# Reading the F88 Surface: A Nanobody on a MoaD/ThiS Family Protein

The target is a MoaD/ThiS family protein from Kocuria, one of a family of small sulfur carriers. The binder is a nanobody, a single antibody domain that reaches its target mainly through three loops, CDR1 to CDR3. Everything here, structures and outcomes alike, is computed; nothing has been measured in an assay.

The covered surface is mostly greasy, with a few charges around it. Residues are numbered sequentially along each chain shown, not by an antibody scheme.

Target sequence: MTVHYFAAAKAARGVETEELDISDLGNGSPTTLADVLAHLGSAHTEGRASGKTLTEVFARCTFLVDGTSSRREDAVPSTGRLDIMPPFAGG

Starting nanobody sequence: QVQLQESGGGLVQAGGSLRLSCAASGTISIILAMGWYRQAPGKEREFVAAIDNDGSTAYADSVKGRFTISRDNAKNTVYLQMNSLKPEDTAVYYCAVEILDYEIDEFLFYWGQGTQVTVSS

Co-folded model of the target and the binder:
């Protein structure tokens, strides 16, 4: 799948996009958004911007899978697009 | 401190178009992204569109192909061109911005007071 990083997530990761093979991240189960985020956070532990790690930034992000807001427990497709967005949720 | 000023909302017939604008002002370190959310009465606020500082965009599936987000970095302004409007697009539209504040070394976000868009059938 293609991962697109926006704003603080892009600053924390240091790239705008990357291709990610998620086929084995679910460890025999369908890969979830949580599995993808855990993998990305463990693979990229540097505090690139403001000393914040990618995992720390993820805690406040909004996630779109193929343009639809998704929760961490939702399954994600291997060929889709993941947008890691700023925390523009209300409140 | 960052201030957001939305404009361009109003009443429009179905099939019509509107262009929303949002200007950011105040003490701004670095704008990372600007975007739009909307909230219809009795519903949760939902994502509409965003554009970051290098021009990358994202859209909610419900508006893809009809709405276009753009920016003018010199003016710290984001625009939302809304075409082929439908009654279900009726909502208060909120501008939002994420910045990196160098003084406190933090990612901060701000959003505006909103502008009403009403699409009549």
């Amino acid at each position: 799948m293609t991962v697109h990083y926006f704003a603080a997530a892009k600053a924390a990761r240091g790239v705008e996009t990357e291709e990610l093979d998620i086929s084995d991240l679910g460890n025999g189960s369908p890969t979830t958004l949580a599995d993808v985020l855990a993998h990305l956070g463990s693979a990229h532990t540097e505090g690139r911007a403001s000393g914040k790690t990618l995992t720390e930034v993820f805690a406040r992000c909004t996630f779109l899978v193929d343009g639809t807001s998704s929760r961490r427990e939702d399954a994600v497709p291997s060929t889709g697009r993941l947008d890691i967005m700023p925390p523009f949720a209300g409140g | 401190q960052v201030q957001l000023q939305e404009s361009g909302g109003g009443l429009v017939q179905a099939g019509g178009s509107l262009r929303l604008s949002c200007a950011a002002s105040g003490t701004i370190s670095i704008i990372l992204a600007m975007g739009w959310y909307r909230q219809a009465p009795g519903k949760e606020r939902e994502f509409v569109a965003a554009i970051d500082n290098d021009g990358s965009t994202a859209y909610a599936d419900s508006v893809k192909g009809r709405f276009t987000i753009s920016r003018d970095n010199a003016k710290n302004t984001v625009y939302l061109q809304m075409n082929s409007l439908k009654p279900e697009d009726t909502a208060v539209y909120y501008c939002a911005v994420e910045i990196l504040d160098y003084e406190i070394d933090e990612f901060l976000f701000y959003w505006g007071q909103g502008t009403q868009v009403t699409v009549s059938s």

On the target, F6, A7, A8, L64 and M85 form a nonpolar patch that runs into the tail segment P86, P87 and F88. K10, E16, K52 and D83 supply the charges. In the starting model, CDR2 covers F6 and K10, while CDR3 spreads from S50 and K52 across to P86, P87 and F88. Each step below substitutes one or more binder residues in the parent sequence, meaning the best design so far.

## CDR2 over K10 and F6, CDR3 over P87

The first step is D54T, in CDR2. It is annotated as affinity-neutral by the prediction, so D54 stays in the parent sequence. D54 forms a salt bridge with the target's K10 but also sits near E16, which carries the same negative charge. T54 keeps a hydrogen bond to K10. Losing an attraction and a repulsion together may roughly cancel out.

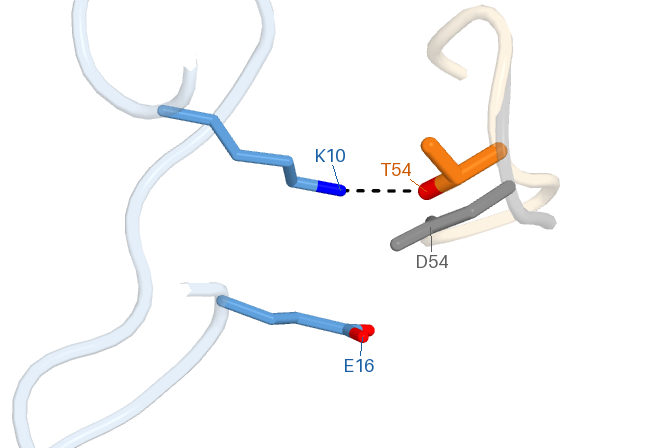
Close-up of D54T beside the target's K10 and E16, with the old side chain gray, the new one orange and the target's residues blue. Dashes in these pictures mark polar contacts in a single prediction; the text counts only contacts that most of the models share.

Next comes F109M, in CDR3. Probably, it leaves the binder gripping the target just as tightly, and F109 is kept. The phenylalanine rests on the target's P87; the methionine covers both P87 and F88. Elsewhere, E98 gives up its hydrogen bond to the backbone of A8, which may offset the wider nonpolar contact.

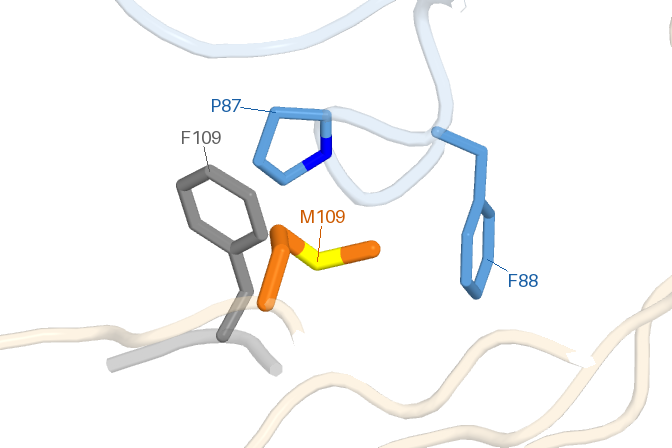
Close-up of F109M beside the target's P87 and F88.

The third step is A58T, in CDR2. The modelled binder holds the target much like the parent sequence, so A58 stays. Alanine touches the target's F6 and M85. Threonine keeps both and adds contact and a hydrogen bond to D83, a sensible partner for a hydroxyl group. Meanwhile F107 in CDR3 trades contacts with A11 and K52 for one with S50, so the local gain may be spent elsewhere.

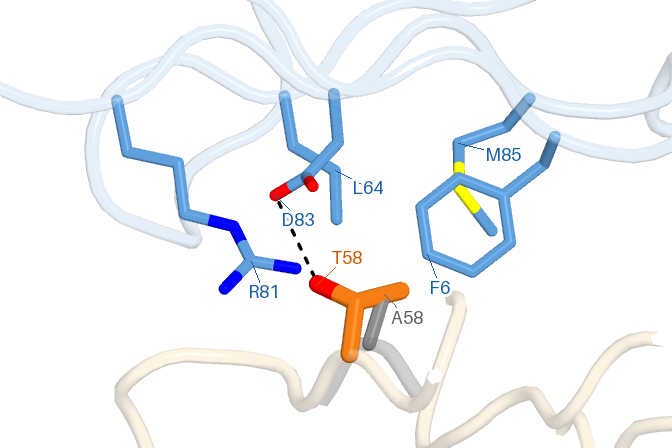
Close-up of A58T among the target's F6, L64, R81, D83 and M85.

D54T + F109M puts two earlier substitutions into one design. The pair is predicted to be affinity-enhancing, and both are carried forward. T54 again bonds to K10, and M109 again spans P87 and F88. New here are a hydrogen bond from S56 to K10 and a salt bridge from E98 to the target's R60. Each change alone was neutral, so the predicted gain belongs to the combination.

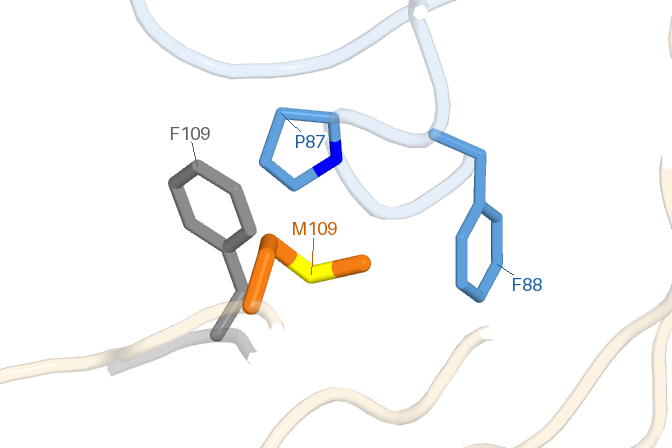
Close-up of F109M, in the design that also carries D54T, beside the target's P87 and F88.

L32I + A58L + D105G + M109S touches all three loops. Probably, it leaves the binder holding the target less tightly, and none is kept. I32 still meets A7, and L58 reaches more of the patch, adding L64 and D83. But G105 loses the hydrogen bonds D105 made to S50, and S109 has only marginal contact with P87 and F88. A small polar serine is likely a poor substitute on that nonpolar stretch, though the four effects can't be separated.

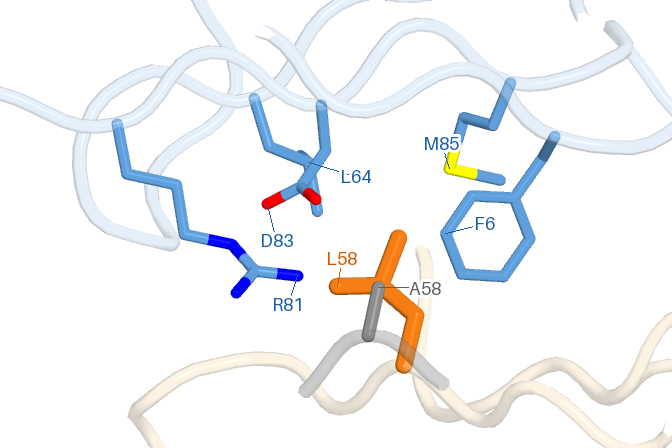
Close-up of A58L among the target's F6, L64, R81, D83 and M85.

## CDR2 between F6, K10 and E16

S56R + Y59T + V97R + F107N changes two CDR2 and two CDR3 residues. The model expects much looser binding than the parent sequence gives, and all four are dropped. In the parent, S56 touches F6 and bonds to K10, and F107 covers A8, A49, S50 and R60; Y59 and V97 contribute little. The variant's placement on the target is too uncertain to read new contacts. Swapping F107's ring for a small polar side chain is one plausible cost.

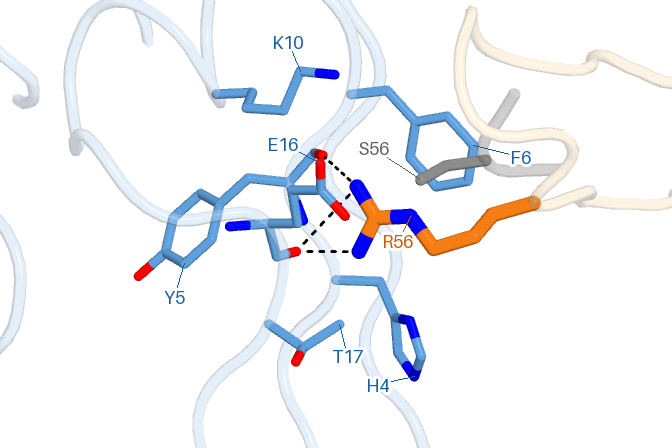
Close-up of S56R near the target's H4, Y5, F6, K10, E16 and T17.

S56P acts alone in CDR2. It is annotated as strongly affinity-enhancing by the prediction, and P56 joins the parent sequence. Locally this looks like a loss: S56's hydrogen bond to K10 disappears, and P56 only grazes F6 and E16. Elsewhere, N53 picks up a bond to K10, and Y37 and R45 in the framework now reach the target's A89. The contacts don't fully account for so large a gain; proline's restricted backbone may help hold the loop in a suitable shape.

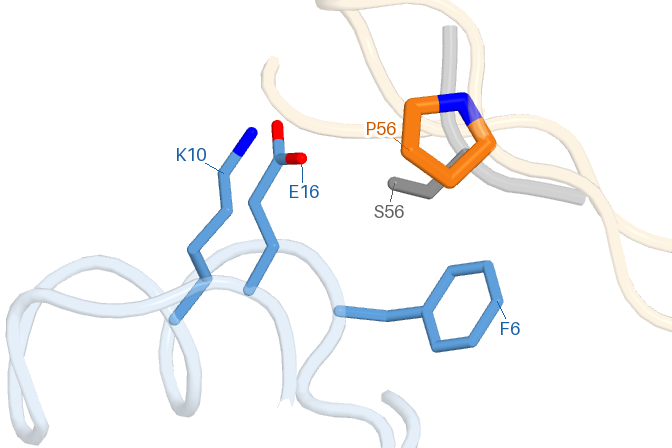
Close-up of S56P beside the target's F6, K10 and E16.

A50N + T54K + A58Y + E106Q follows, with three changes in CDR2 and one in CDR3. Probably, it leaves the binder far more weakly attached, and the parent stands. A50 lies on F88, T54 bonds to K10 and E16, A58 rests on F6, and E106 forms a salt bridge with K52. The new contacts can't be read with confidence. Q106 has no charge to pair with K52, which may contribute, but no single change can be blamed.

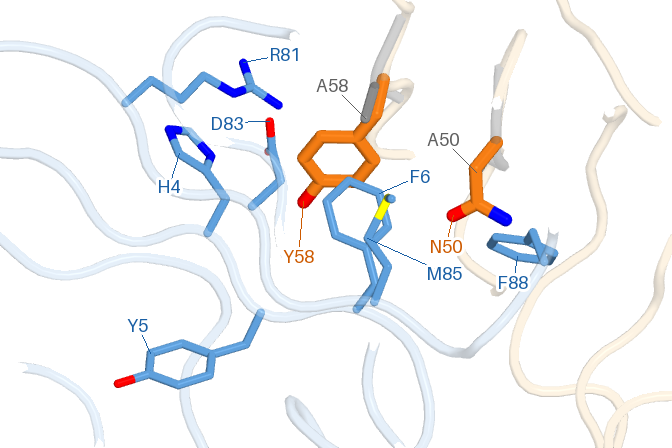
A58Y and A50N laid onto the earlier design's pose, near the target's H4, Y5, F6, R81, D83, M85 and F88.

T54S + P56I + A96G + E106D makes gentler swaps in the same two loops. The binder is predicted to hold the target far more loosely, so none is kept. S54 retains the bonds to K10 and E16, I56 packs more fully on F6, and D106 still pairs with K52 while adding R60. G96, however, nearly loses F88, and hydrogen bonds from D52 and W111 to the target's backbone vanish. Removing proline may loosen CDR2, despite the better local contact.

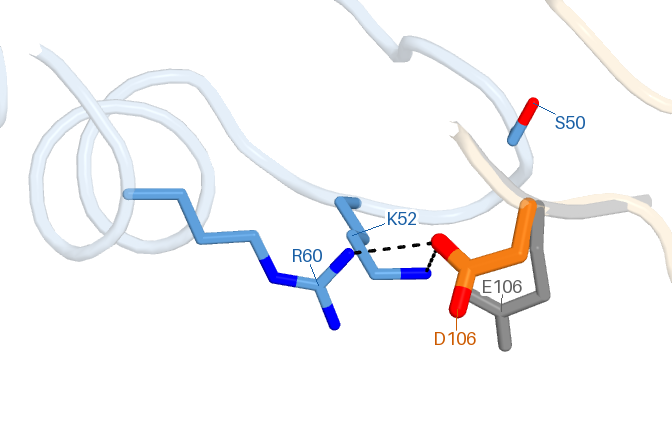
Close-up of E106D beside the target's S50, K52 and R60.

## CDR1 and CDR3 around F88

M109I is a single change in CDR3. It is annotated as strongly affinity-reducing by the prediction, and M109 stays. Methionine spans P86, P87 and F88; isoleucine covers only the last two, and Y37 and R45 lose A89. Both side chains are nonpolar, so the likelier issue is shape: isoleucine is shorter and branched close to the backbone.

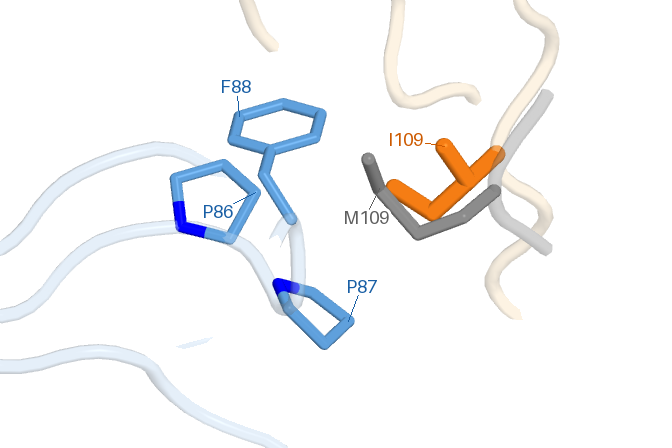
Close-up of M109I beside the target's P86, P87 and F88.

A33L + T57P pairs CDR1 with CDR2. Probably, it leaves the binder holding on far less tightly, and both are dropped. L33 gains real contact with F6, A7 and P86, where A33 only grazed A7 and F88. P57 loses the backbone hydrogen bond that T57 made to R81, as expected of a residue with no backbone N–H to offer. Contacts with A89 go too, but the two substitutions' shares remain unknown.

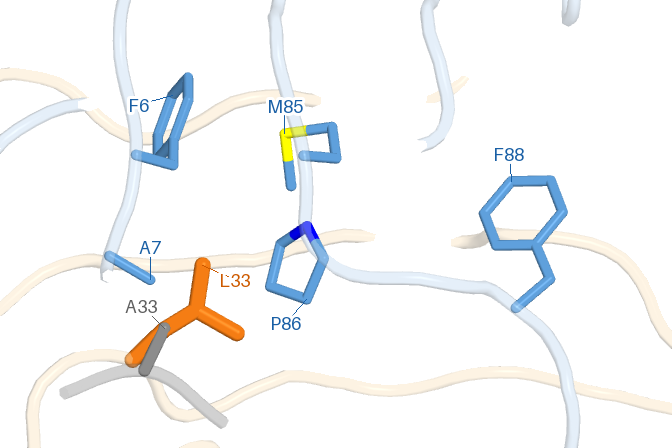
Close-up of A33L among the target's F6, A7, M85, P86 and F88.

A33M + N53S + A58T + L100S spans all three loops. The modelled binder holds the target more tightly than the parent sequence, and all four are carried forward. M33 covers F6, A7, P86 and F88, and T58 adds a hydrogen bond to D83. S53 gives up N53's bond to K10, while position 100 barely meets S50 either way. Some hydrogen bonds elsewhere are lost, so broader nonpolar cover from M33 is a reasonable but unproven explanation.

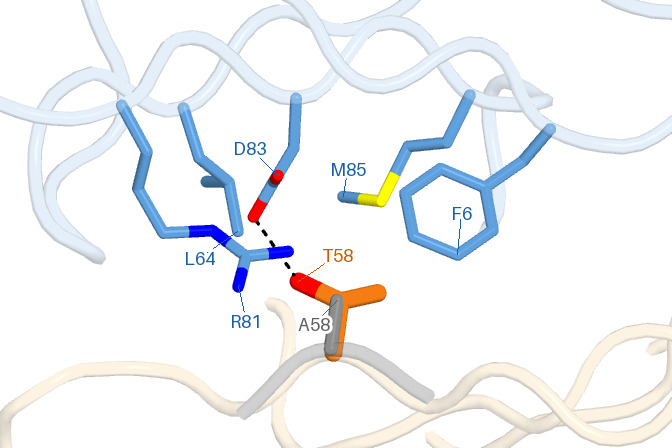
Close-up of A58T among the target's F6, L64, R81, D83 and M85.

L32F + G35I + Y59R + A96D works around the same nonpolar region. It is predicted to be strongly affinity-reducing, and the parent is unchanged. F32 loses A8, while I35 gains M85 and F88. D96 swaps A96's packing on F88 for a hydrogen bond to the backbone of A89, and E106 loses its salt bridge with K52. Placing a charge where alanine met F88 is probably unhelpful, though it's only one of four changes.

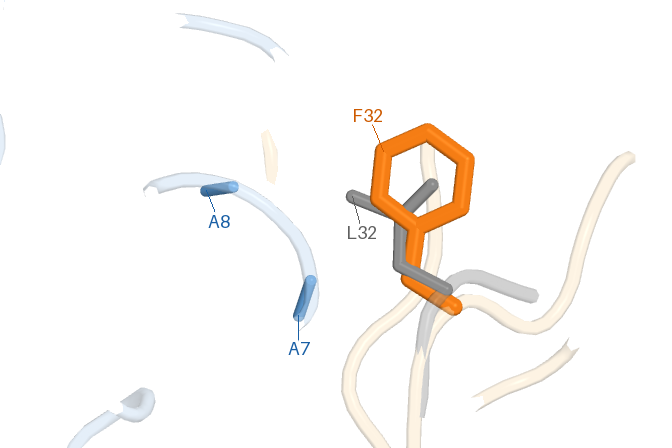
Close-up of L32F beside the target's A7 and A8.

## E98, F107 and their neighbors

P56F + T57N + V97Y + E98V alters neighboring pairs in CDR2 and CDR3. Probably, the binder is left with a far weaker hold, and none is kept. In the parent, P56 lies on F6, and E98 touches P86 while bonding to the backbone of A8. The variant's pose is too unsure to give new contacts. Valine can't replace E98's side-chain hydrogen bond, which is one likely loss among several.

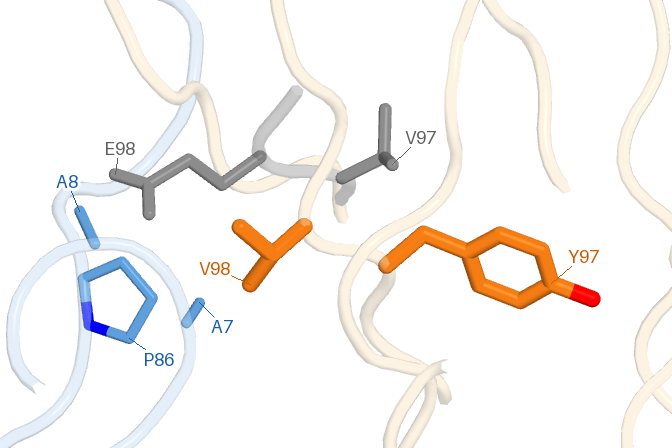
Close-up of E98V and V97Y near the target's A7, A8 and P86.

M33F + A50K + T54D + E98D again spans the three loops. The model expects far looser binding than the parent sequence gives, so all four are rejected. M33 covers F6, A7, P86 and F88, A50 rests on F88, and T54 bonds to K10 and E16. No reliable new arrangement emerges. K50 would bring a long charged side chain to a spot where small alanine meets F88, a plausible problem.

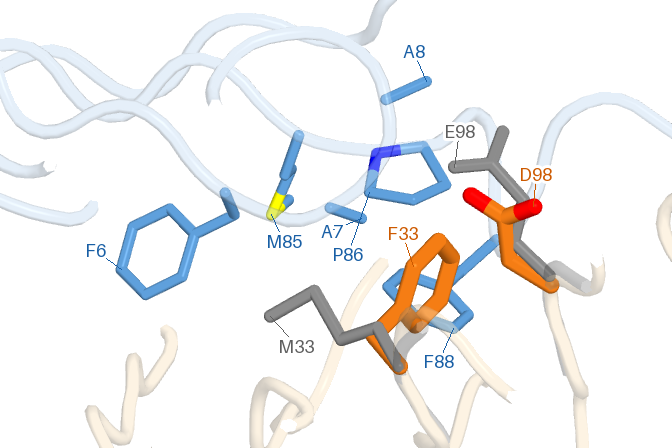
M33F and E98D laid onto the earlier design's pose, near the target's F6, A7, A8, M85, P86 and F88.

T57Y + V97I + E98D + F107G follows in CDR2 and CDR3. It is annotated as strongly affinity-reducing by the prediction, and the parent stays. Y57 gains a backbone hydrogen bond to R81, and I97 changes little. D98 keeps P86 but loses the bond to A8's backbone, and G107 drops all of F107's contacts with A8, A49, S50 and K52. Losing that whole aromatic side chain is a likely contributor.

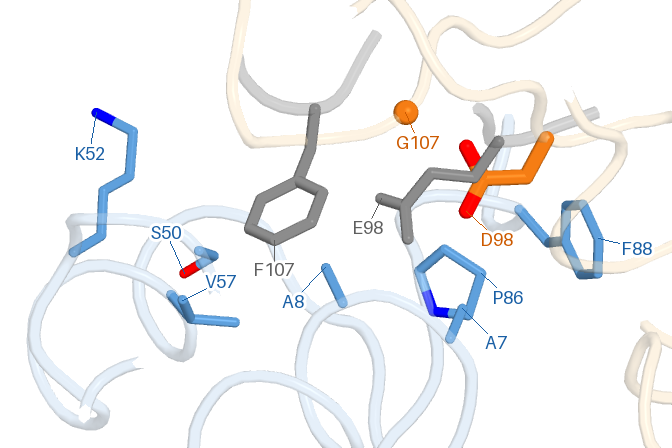
Close-up of E98D and F107G near the target's A7, A8, S50, K52, V57, P86 and F88.

M33W + Y59L + E98W + M109W brings in three tryptophans. Probably, it leaves the binder far less tightly bound, and none is kept. W98 and W109 both touch plenty of the target, including P86 and P87, but E98's bond to A8's backbone is gone, W33 loses A7 and F88, and the framework loses A89. Such bulk may force the loops to shift, so more local contact needn't mean a better fit.

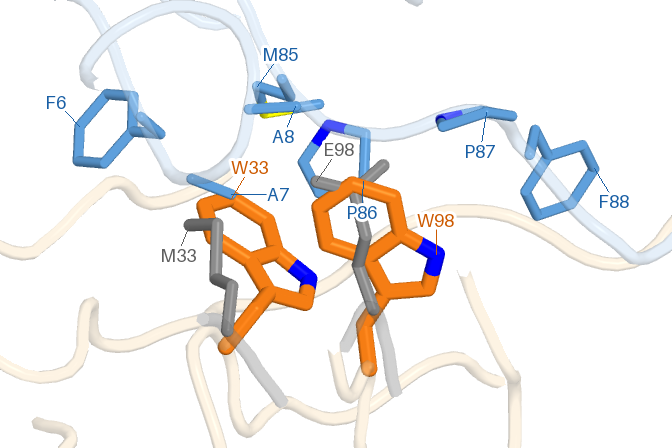
Close-up of M33W and E98W among the target's F6, A7, A8, M85, P86, P87 and F88.

T58M + S100L changes one residue in CDR2 and one in CDR3. The binder is predicted to hold the target much more loosely, and T58 and S100 remain. M58 packs on F6, D83 and M85 but loses T58's hydrogen bond to D83; L100 gains S50. M33 slips from F88 to M85, and A89 is lost. A longer nonpolar side chain probably suits the charged D83 poorly, though L100 may matter too.

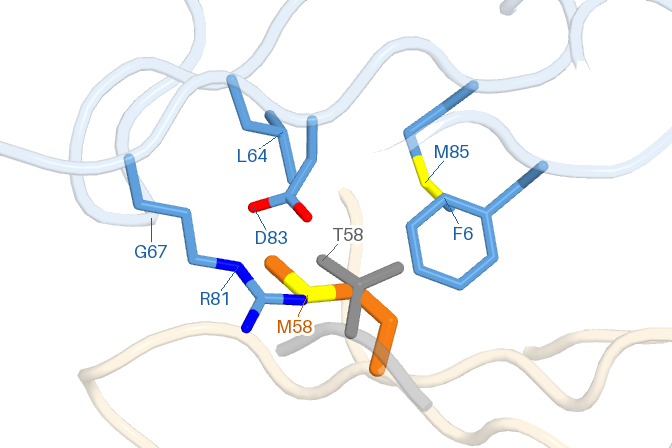
Close-up of T58M among the target's F6, L64, G67, R81, D83 and M85.

M33L + D105G + F107Y + M109N returns to CDR1 and CDR3. It is predicted to be strongly affinity-reducing, and the parent stands. L33 loses A7, Y107 loses K52, and G105 keeps only a backbone hydrogen bond to S50. N109 still meets F88 but leaves P86 and P87. A short polar side chain is a likely mismatch for those prolines, though the other changes may share the cost.

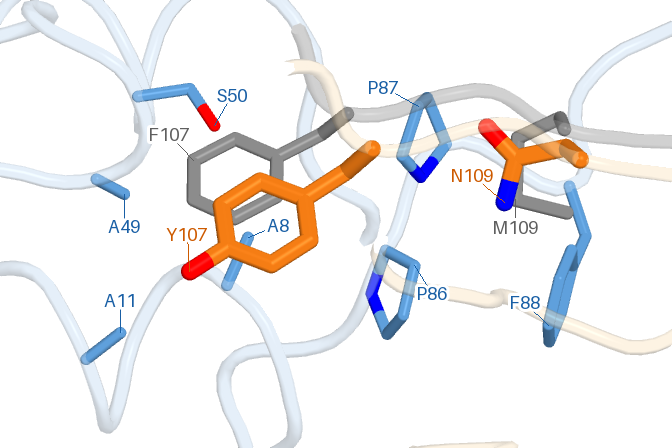
Close-up of F107Y and M109N near the target's A8, A11, A49, S50, P86, P87 and F88.

## The best design

The best design is the parent sequence that emerged from A33M + N53S + A58T + L100S, which also carries D54T, F109M and S56P. It is predicted to bind far more tightly than the starting nanobody, through a confidently modelled interface.

Best nanobody sequence: QVQLQESGGGLVQAGGSLRLSCAASGTISIILMMGWYRQAPGKEREFVAAIDSTGPTTYADSVKGRFTISRDNAKNTVYLQMNSLKPEDTAVYYCAVEISDYEIDEFLMYWGQGTQVTVSS

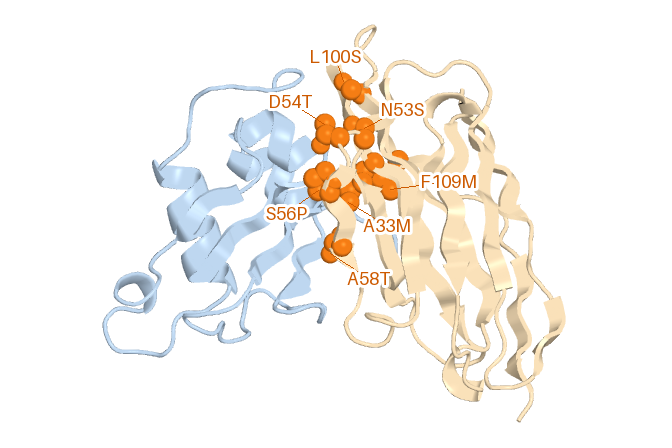
The whole final complex, with the target pale blue, the binder pale orange and the side chains that differ from the start shown as orange spheres.

## What this target wants from a binder

The predictions favor a nonpolar center with well-placed polar contacts around it. Position 109 wants a long, flexible nonpolar side chain across P86, P87 and F88. Methionine serves well; isoleucine alone is predicted to be much worse, and serine, asparagine and tryptophan appear only in losing groups. Methionine at 33 covers F6, A7, P86 and F88, but it arrived with three other changes, and leucine, phenylalanine and tryptophan there were never tested alone.

In CDR2, proline at 56 has the clearest support, because it was tested by itself. Threonine at 54 suits the space between K10 and E16, though its gain appeared only alongside M109. Position 58 seems to want something compact: threonine can reach D83 but was neutral alone, while leucine, tyrosine and methionine all sit in losing groups. Small alanines at 50 and 96 fit against F88, and the larger or charged replacements tried there fared badly in company.

In CDR3, the safer course is to keep E98 for the backbone of A8, D105 for S50, E106 for K52 and the F107 ring over A8, A49, S50 and K52. Every group that altered one of them was predicted to be worse, though none isolates its effect. What to avoid is polar or cramped side chains on the proline stretch, bulk beside D83, and trading a well-fitted contact for a merely larger one.